Client: The target is pyrimidine/purine nucleoside phosphorylase from Synergistales: MSEFINSVDVKVKVNIYCDGKVQSRTLRYPDGKTQTLGVYLPGEFEFHSDGPEKVVMTAGAVEVLFPGDKGWRLVETGGCYDVPANTVFKVRCSEISEYICDFL

The starting minibinder is: SPDELLSDAELEARIAVLHKPAWAHAKTGGESPADDRQHRENSRRLTRLLAIRSRREALRAAGLPPLNQ

Computed backbone of the complex, before any changes:
Amino acid sequence: MSEFINSVDVKVKVNIYCDGKVQSRTLRYPDGKTQTLGVYLPGEFEFHSDGPEKVVMTAGAVEVLFPGDKGWRLVETGGCYDVPANTVFKVRCSEISEYICDFL
Amino acid sequence: SPDELLSDAELEARIAVLHKPAWAHAKTGGESPADDRQHRENSRRLTRLLAIRSRREALRAAGLPPLNQ
């Protein structure tokens, strides 16, 4: 993965979730597409997706748990997880972890 | 806190109500300072409710009675 993303707009207002333990910054590409670059602080979090998402881990590692799963799945740096639309799921991590999220 | 006295059913119902507003604001970033304040308040409450649920789950997994039951 490239060290720098070039030629994008960076939204000044930060996205804050989970009482500050999850934070992300929105990027807008010249073609109008957006994504977020984010950070998970150590903890366990629950989200409710709207549309589908793809999350790529760029640092650290998380575990994810989706409805019907028998156990947590580890996603390390370089790995990814897909989030179905309209889904409640959990993410946990024991170390500061970084991600890129694409809204599909 | 009064939230620690909620039954499991009441706890889940309140968590469900808070998920939609919190996720919508996080995706859009809010539109006004009043919206941002409401989002932060909702986020704190949702975080507290999820922590209570997690603690109850952990106590049950360890074979201990919940602290407020």

Consultant: Every structure and binding outcome here comes from computation, with nothing measured.

Client: What does R14->E + A16->E + H19->F + L67->P do to the binder?

Consultant: This mutant is predicted to bind better and becomes the baseline. On helix 1, F19 lies against target E46, F47 and H48 as histidine does, minus the hydrogen bond to E46. A nonpolar ring may suit that strand. The other mutated positions make no steady target contact.

The binder also shifts. Its K20 gains a salt bridge to target D50, and its W23 meets target G51 and hydrogen-bonds to E53. Binder G29 and D36 lose their polar links to target K13, as does binder S43 to target D19. No single mutation can take the credit.

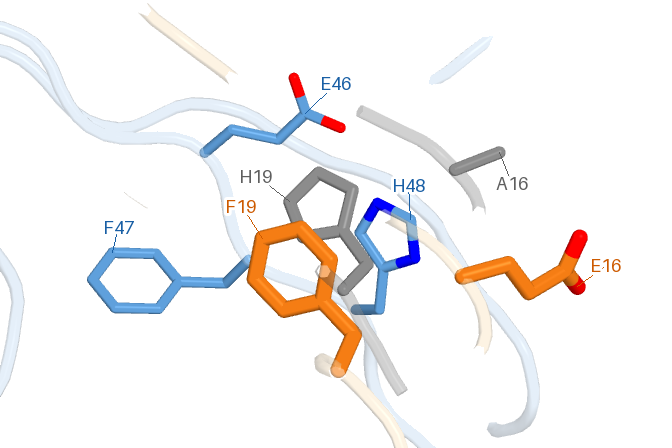
H19->F and A16->E are shown with target E46, F47 and H48, with old side chains gray, new ones orange and target residues blue. Only one of the repeated predictions is pictured each time, with dashes for its possible hydrogen bonds; the text follows the consensus of the predictions, so the two can differ.

Client: What about F19->N + D36->Y + H39->W + R40->Y?

Consultant: Predicted binding is far weaker, with no reliable placement on the target. In the baseline's helix 2, D36 and R40 sit by target K13, while H39 hydrogen-bonds to the target's I16 backbone and rests against Y17. Bulky aromatics may crowd this face, while asparagine removes the ring at binder position 19.

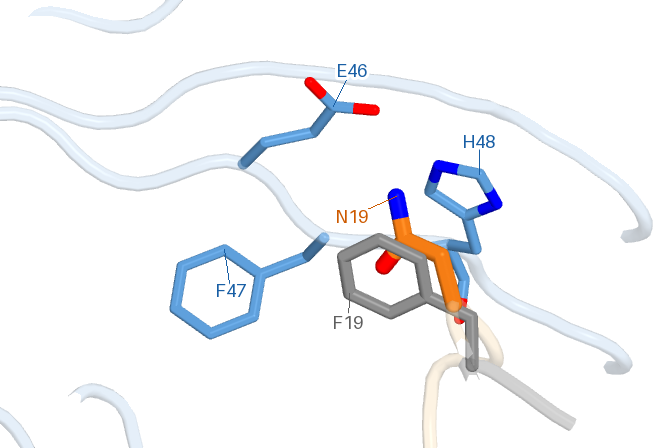
F19->N is overlaid on the baseline pose beside target E46, F47 and H48.

Client: And F19->N + H25->F + D36->E + L50->F?

Consultant: This one is expected to be a weaker binder. Its N19 hydrogen-bonds to the target's E46 backbone and still meets F47 and H48, while its F50 leans on target E46. But binder F25 loses histidine's hydrogen bond and packing with target N15, and binder E36 only grazes target K13. Binder K20 trades target D50 for H48 and N86, and binder W23 leaves target D50 and G51. The losses may outweigh the gains.

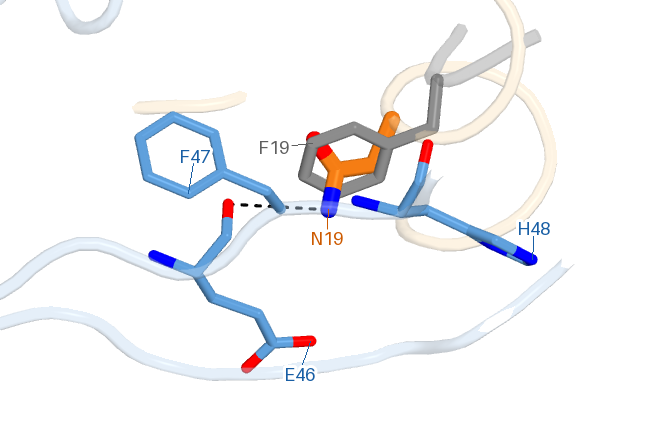
F19->N appears with target E46, F47 and H48.

Client: How does K20->R + E31->A fare?

Consultant: It is strongly disfavored by the calculation, and its pose is uncertain. Baseline K20 pairs with target D50, while E31, in the binder's loop, just brushes target K11. Arginine keeps the charge, so its shape or the loss of glutamate could matter, but the contacts don't explain so large a drop.

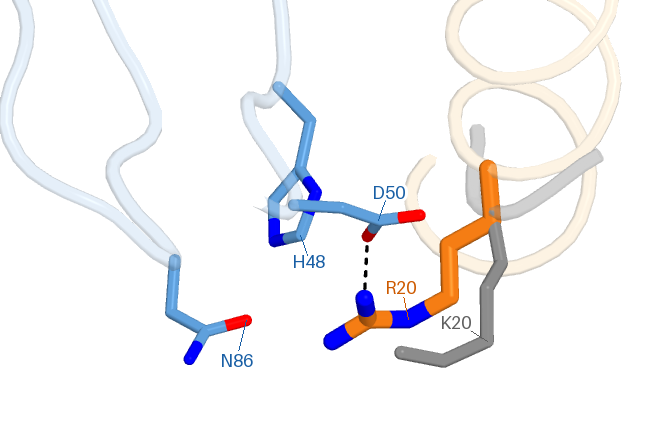
K20->R is shown with target H48, D50 and N86.

Client: What happens with G29->S + D36->T?

Consultant: The pair is expected to hurt badly, and no dependable pose emerges. In the baseline, loop residue G29 makes a backbone hydrogen bond to target K11, and binder D36 lies against target K13. The loop may need glycine's flexibility, and branched threonine may fit the helix poorly.

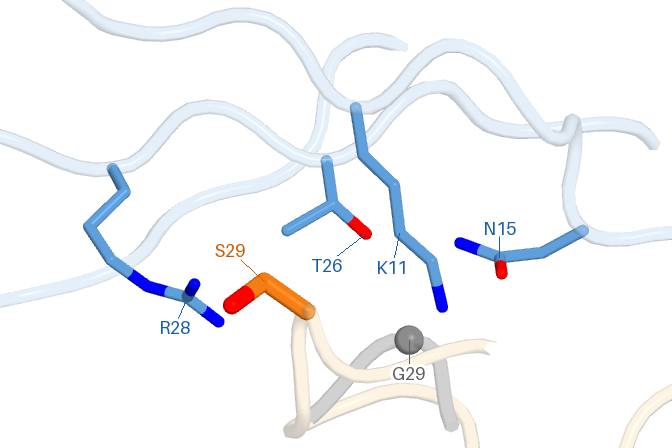
G29->S is superimposed on the baseline pose near target K11, N15, T26 and R28.

Client: What about F19->Q + H39->Y?

Consultant: That mutant is predicted to bind much worse and cannot be placed with confidence. Glutamine replaces the ring lying along target E46 to H48 with a flexible polar group. Tyrosine is longer than histidine and probably cannot reproduce its hydrogen bond to the target's I16 backbone.

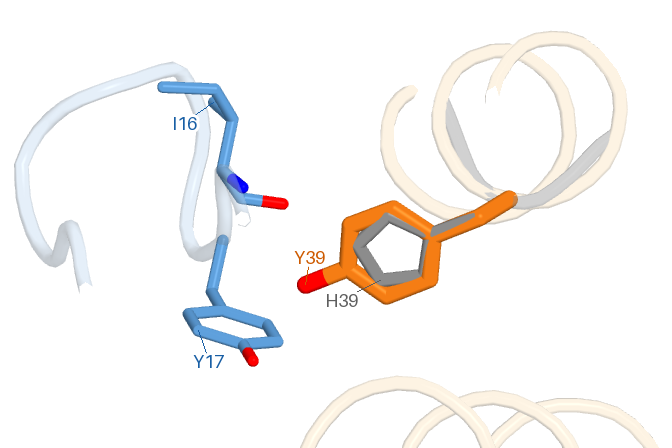
H39->Y is overlaid on the baseline pose beside target I16 and Y17.

Client: And F19->L + A26->Q?

Consultant: Predicted binding is much weaker, with the pose unresolved. Leucine stays hydrophobic but offers target E46, F47 and H48 no flat ring. Baseline A26 sits against target Y17, where glutamine may lack room. Either mutation could be responsible.

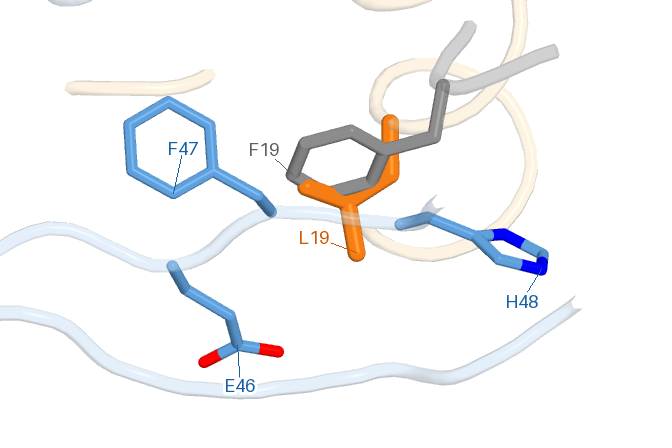
F19->L appears beside target E46, F47 and H48.

Client: How about S43->I + T47->V?

Consultant: The calculation heavily disfavors it and finds no convincing complex. Both original residues, on helix 2, skim target C18 and D19, and the serine also grazes target I16 and Y17. Replacing their hydroxyls with nonpolar groups may be costly beside a charged aspartate.

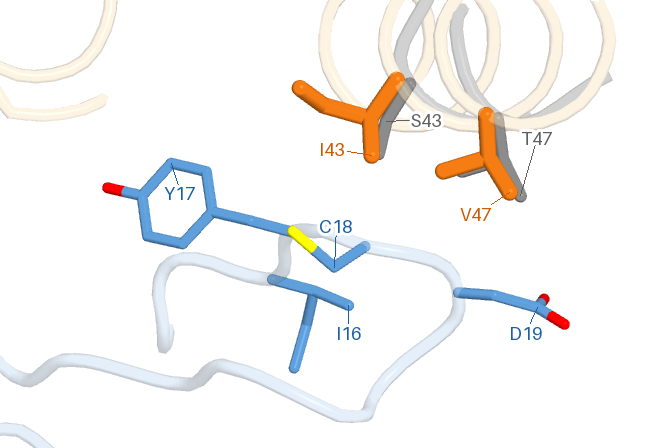
S43->I + T47->V is laid over the baseline pose by target I16, Y17, C18 and D19.

Client: What does F19->V + K27->Q do?

Consultant: It is expected to give a far weaker binder, with no trustworthy pose. Valine may be too short to cover target E46 to H48. Baseline K27 makes a backbone hydrogen bond to target T34 and lies against target F103, packing that glutamine's shorter hydrocarbon stretch might not preserve.

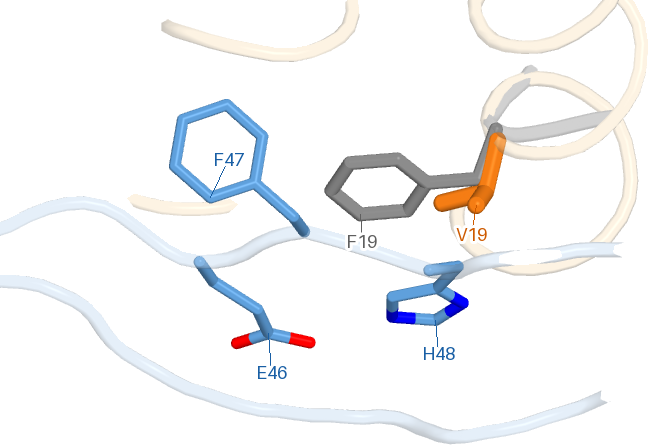
F19->V is overlaid on the baseline pose with target E46, F47 and H48.

Client: And K20->Y + S43->R?

Consultant: These mutations are expected to hurt greatly, leaving the placement uncertain. Tyrosine cannot keep the salt bridge to target D50. Arginine could in principle pair with target D19, but may be too large where serine skims target I16 to D19.

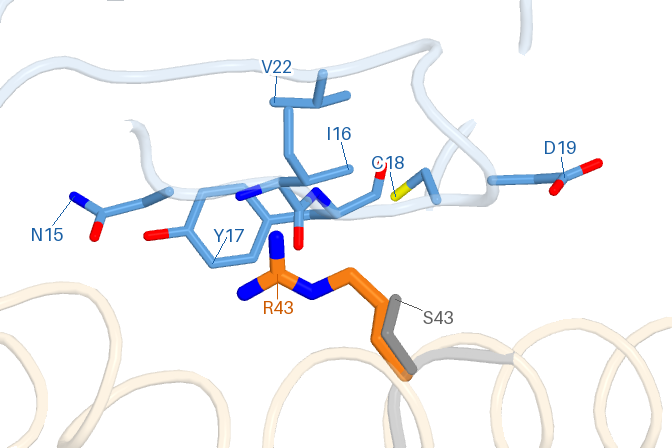
S43->R is superimposed on the baseline pose near target N15 to D19 and V22.

Client: What comes of F19->L + A22->K + W23->Y + R53->L?

Consultant: Much weaker predicted binding, without a credible pose. Baseline W23 covers target S49, D50, G51 and F103 and hydrogen-bonds to E53, a reach tyrosine may not match. The binder also loses its F19 ring and the R53 charge that pairs with target E46, and puts a long lysine near target Y17. These effects cannot be separated.

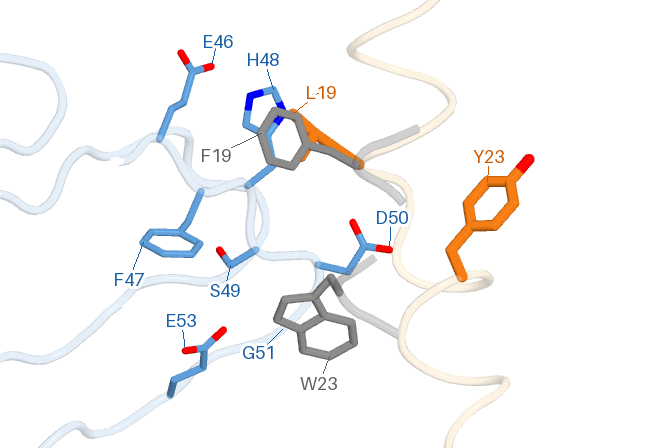
W23->Y and F19->L are overlaid on the baseline pose with target E46 to G51 and E53.

Client: How about E12->Q + P21->A?

Consultant: This mutant is predicted to bind far better, so it becomes the baseline. Neither position touches the target steadily, before or after. Binder F19 even loses contact with target F47, and binder A26 with target Y17, so the contacts don't explain the gain. Replacing proline may steady helix 1 between binder K20 and W23, though the charge removed at position 12 could also contribute.

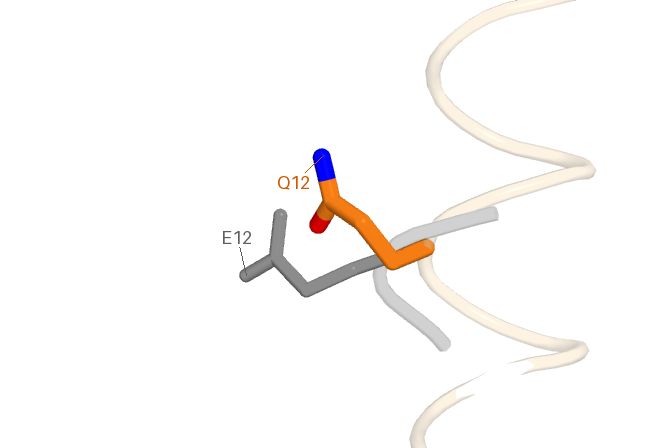
E12->Q is shown with no target residue near enough to draw.

Client: What about F19->T + G29->L + L50->Q + R53->K?

Consultant: Against the new baseline it is strongly disfavored by the calculation, and no reliable arrangement appears. Threonine removes the ring against target E46 and H48, and leucine may strain the loop that bonds to target K11. Baseline L50 grazes target E46 and baseline R53 forms a salt bridge with it, which lysine might hold less well.

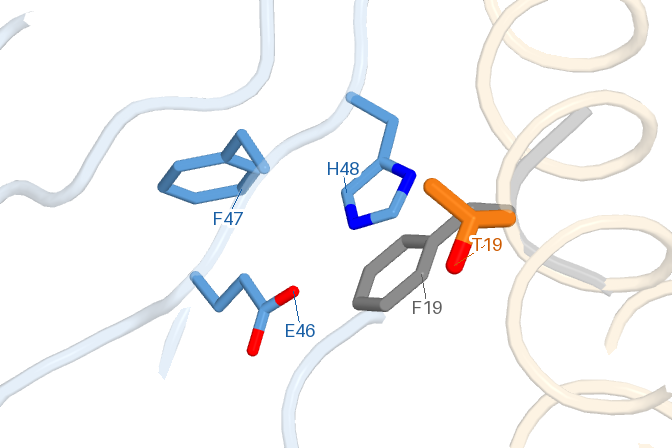
F19->T is laid over the baseline pose beside target E46, F47 and H48.

Client: And K27->A + H39->I?

Consultant: It is predicted to bind far worse, with its position in doubt. Alanine removes most of the side chain resting on target F103. Isoleucine's side chain cannot hydrogen-bond to the target's I16 backbone and has no ring to set against Y17. Both losses plausibly matter.

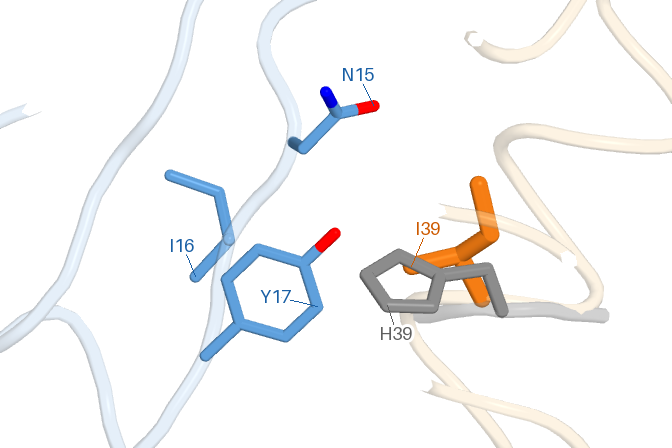
H39->I is overlaid on the baseline pose near target N15, I16 and Y17.

Client: How does L5->N + F19->H + A22->R + D36->E fare?

Consultant: It is expected to be a much weaker binder, despite new contacts. Binder H19 hydrogen-bonds to target E46 and regains F47. Binder R22 lies against target Y17 and F47 and bonds to the E46 backbone. Position 5 still makes no steady contact. However, binder E36 lacks aspartate's salt bridge to target K11, and binder R40 and T47 lose their packing on target I16 and D19, respectively. Helix 1 may gain contacts at the expense of helix 2.

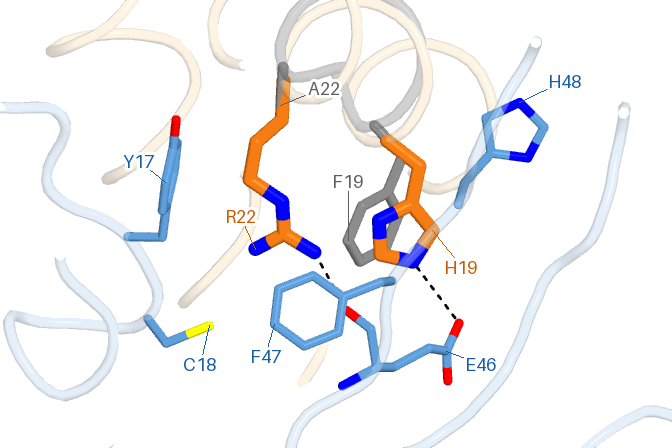
F19->H and A22->R appear with target Y17, C18, E46, F47 and H48.

Client: What does L11->V + A58->R do?

Consultant: It is expected to help, and both mutations are kept. Neither site has a steady target contact in either form, and binder G30 loses a backbone hydrogen bond to target K11. The contacts leave the gain unexplained.

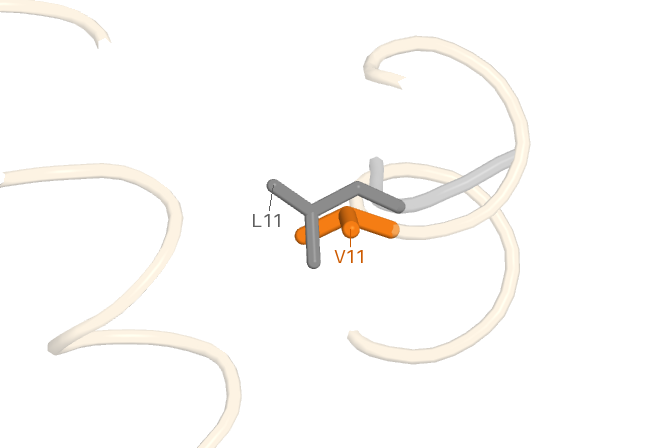
L11->V is shown with no target residue close enough to include.

Client: Which design is best overall?

Consultant: The one carrying R14->E + A16->E + H19->F + L67->P, then E12->Q + P21->A, then L11->V + A58->R. Its predicted binding is far stronger than the starting design's, and its interface is modelled with confidence.

Its sequence is: SPDELLSDAEVQAEIEVLFKAAWAHAKTGGESPADDRQHRENSRRLTRLLAIRSRRERLRAAGLPPPNQ

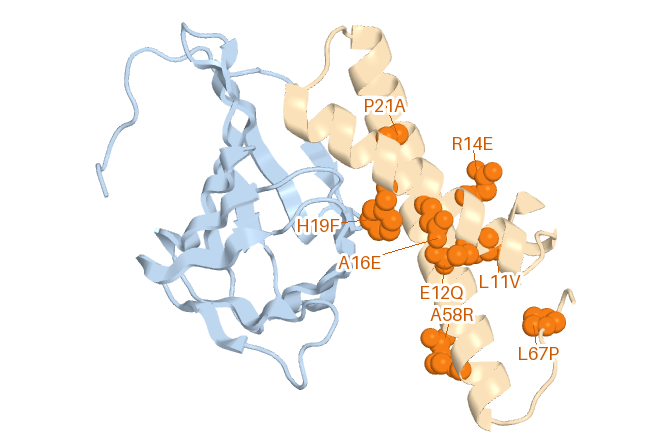
The whole complex shows the target in pale blue and the binder in pale orange, with side chains that differ from the start as orange spheres.

Client: What does this target want from a binder?

Consultant: On helix 1, the predictions favor aromatic F19 against target E46 and H48, positive K20 by target D50, and W23, whose large ring covers target S49 to G51, with hydrogen bonds to S49 and E53. The binder's small A26 and long K27 meet target F103. Backbone hydrogen bonds link binder K27, T28 and G29 to target T34, R28 and K11, respectively.

On helix 2, they favor acidic D36 by target K11, and polar H39 and S43 bonding to the target's I16 backbone. Binder R40 reaches the target's V14 backbone, small T47 sits against target D19, and positive R53 pairs with target E46.

They disfavor mutants that replace binder F19 or G29, or put bulky residues along target I16 to D19, although each such mutation comes with others. Positions outside the interface deserve attention too, since the largest predicted gain accompanies removing a proline and a negative charge from helix 1.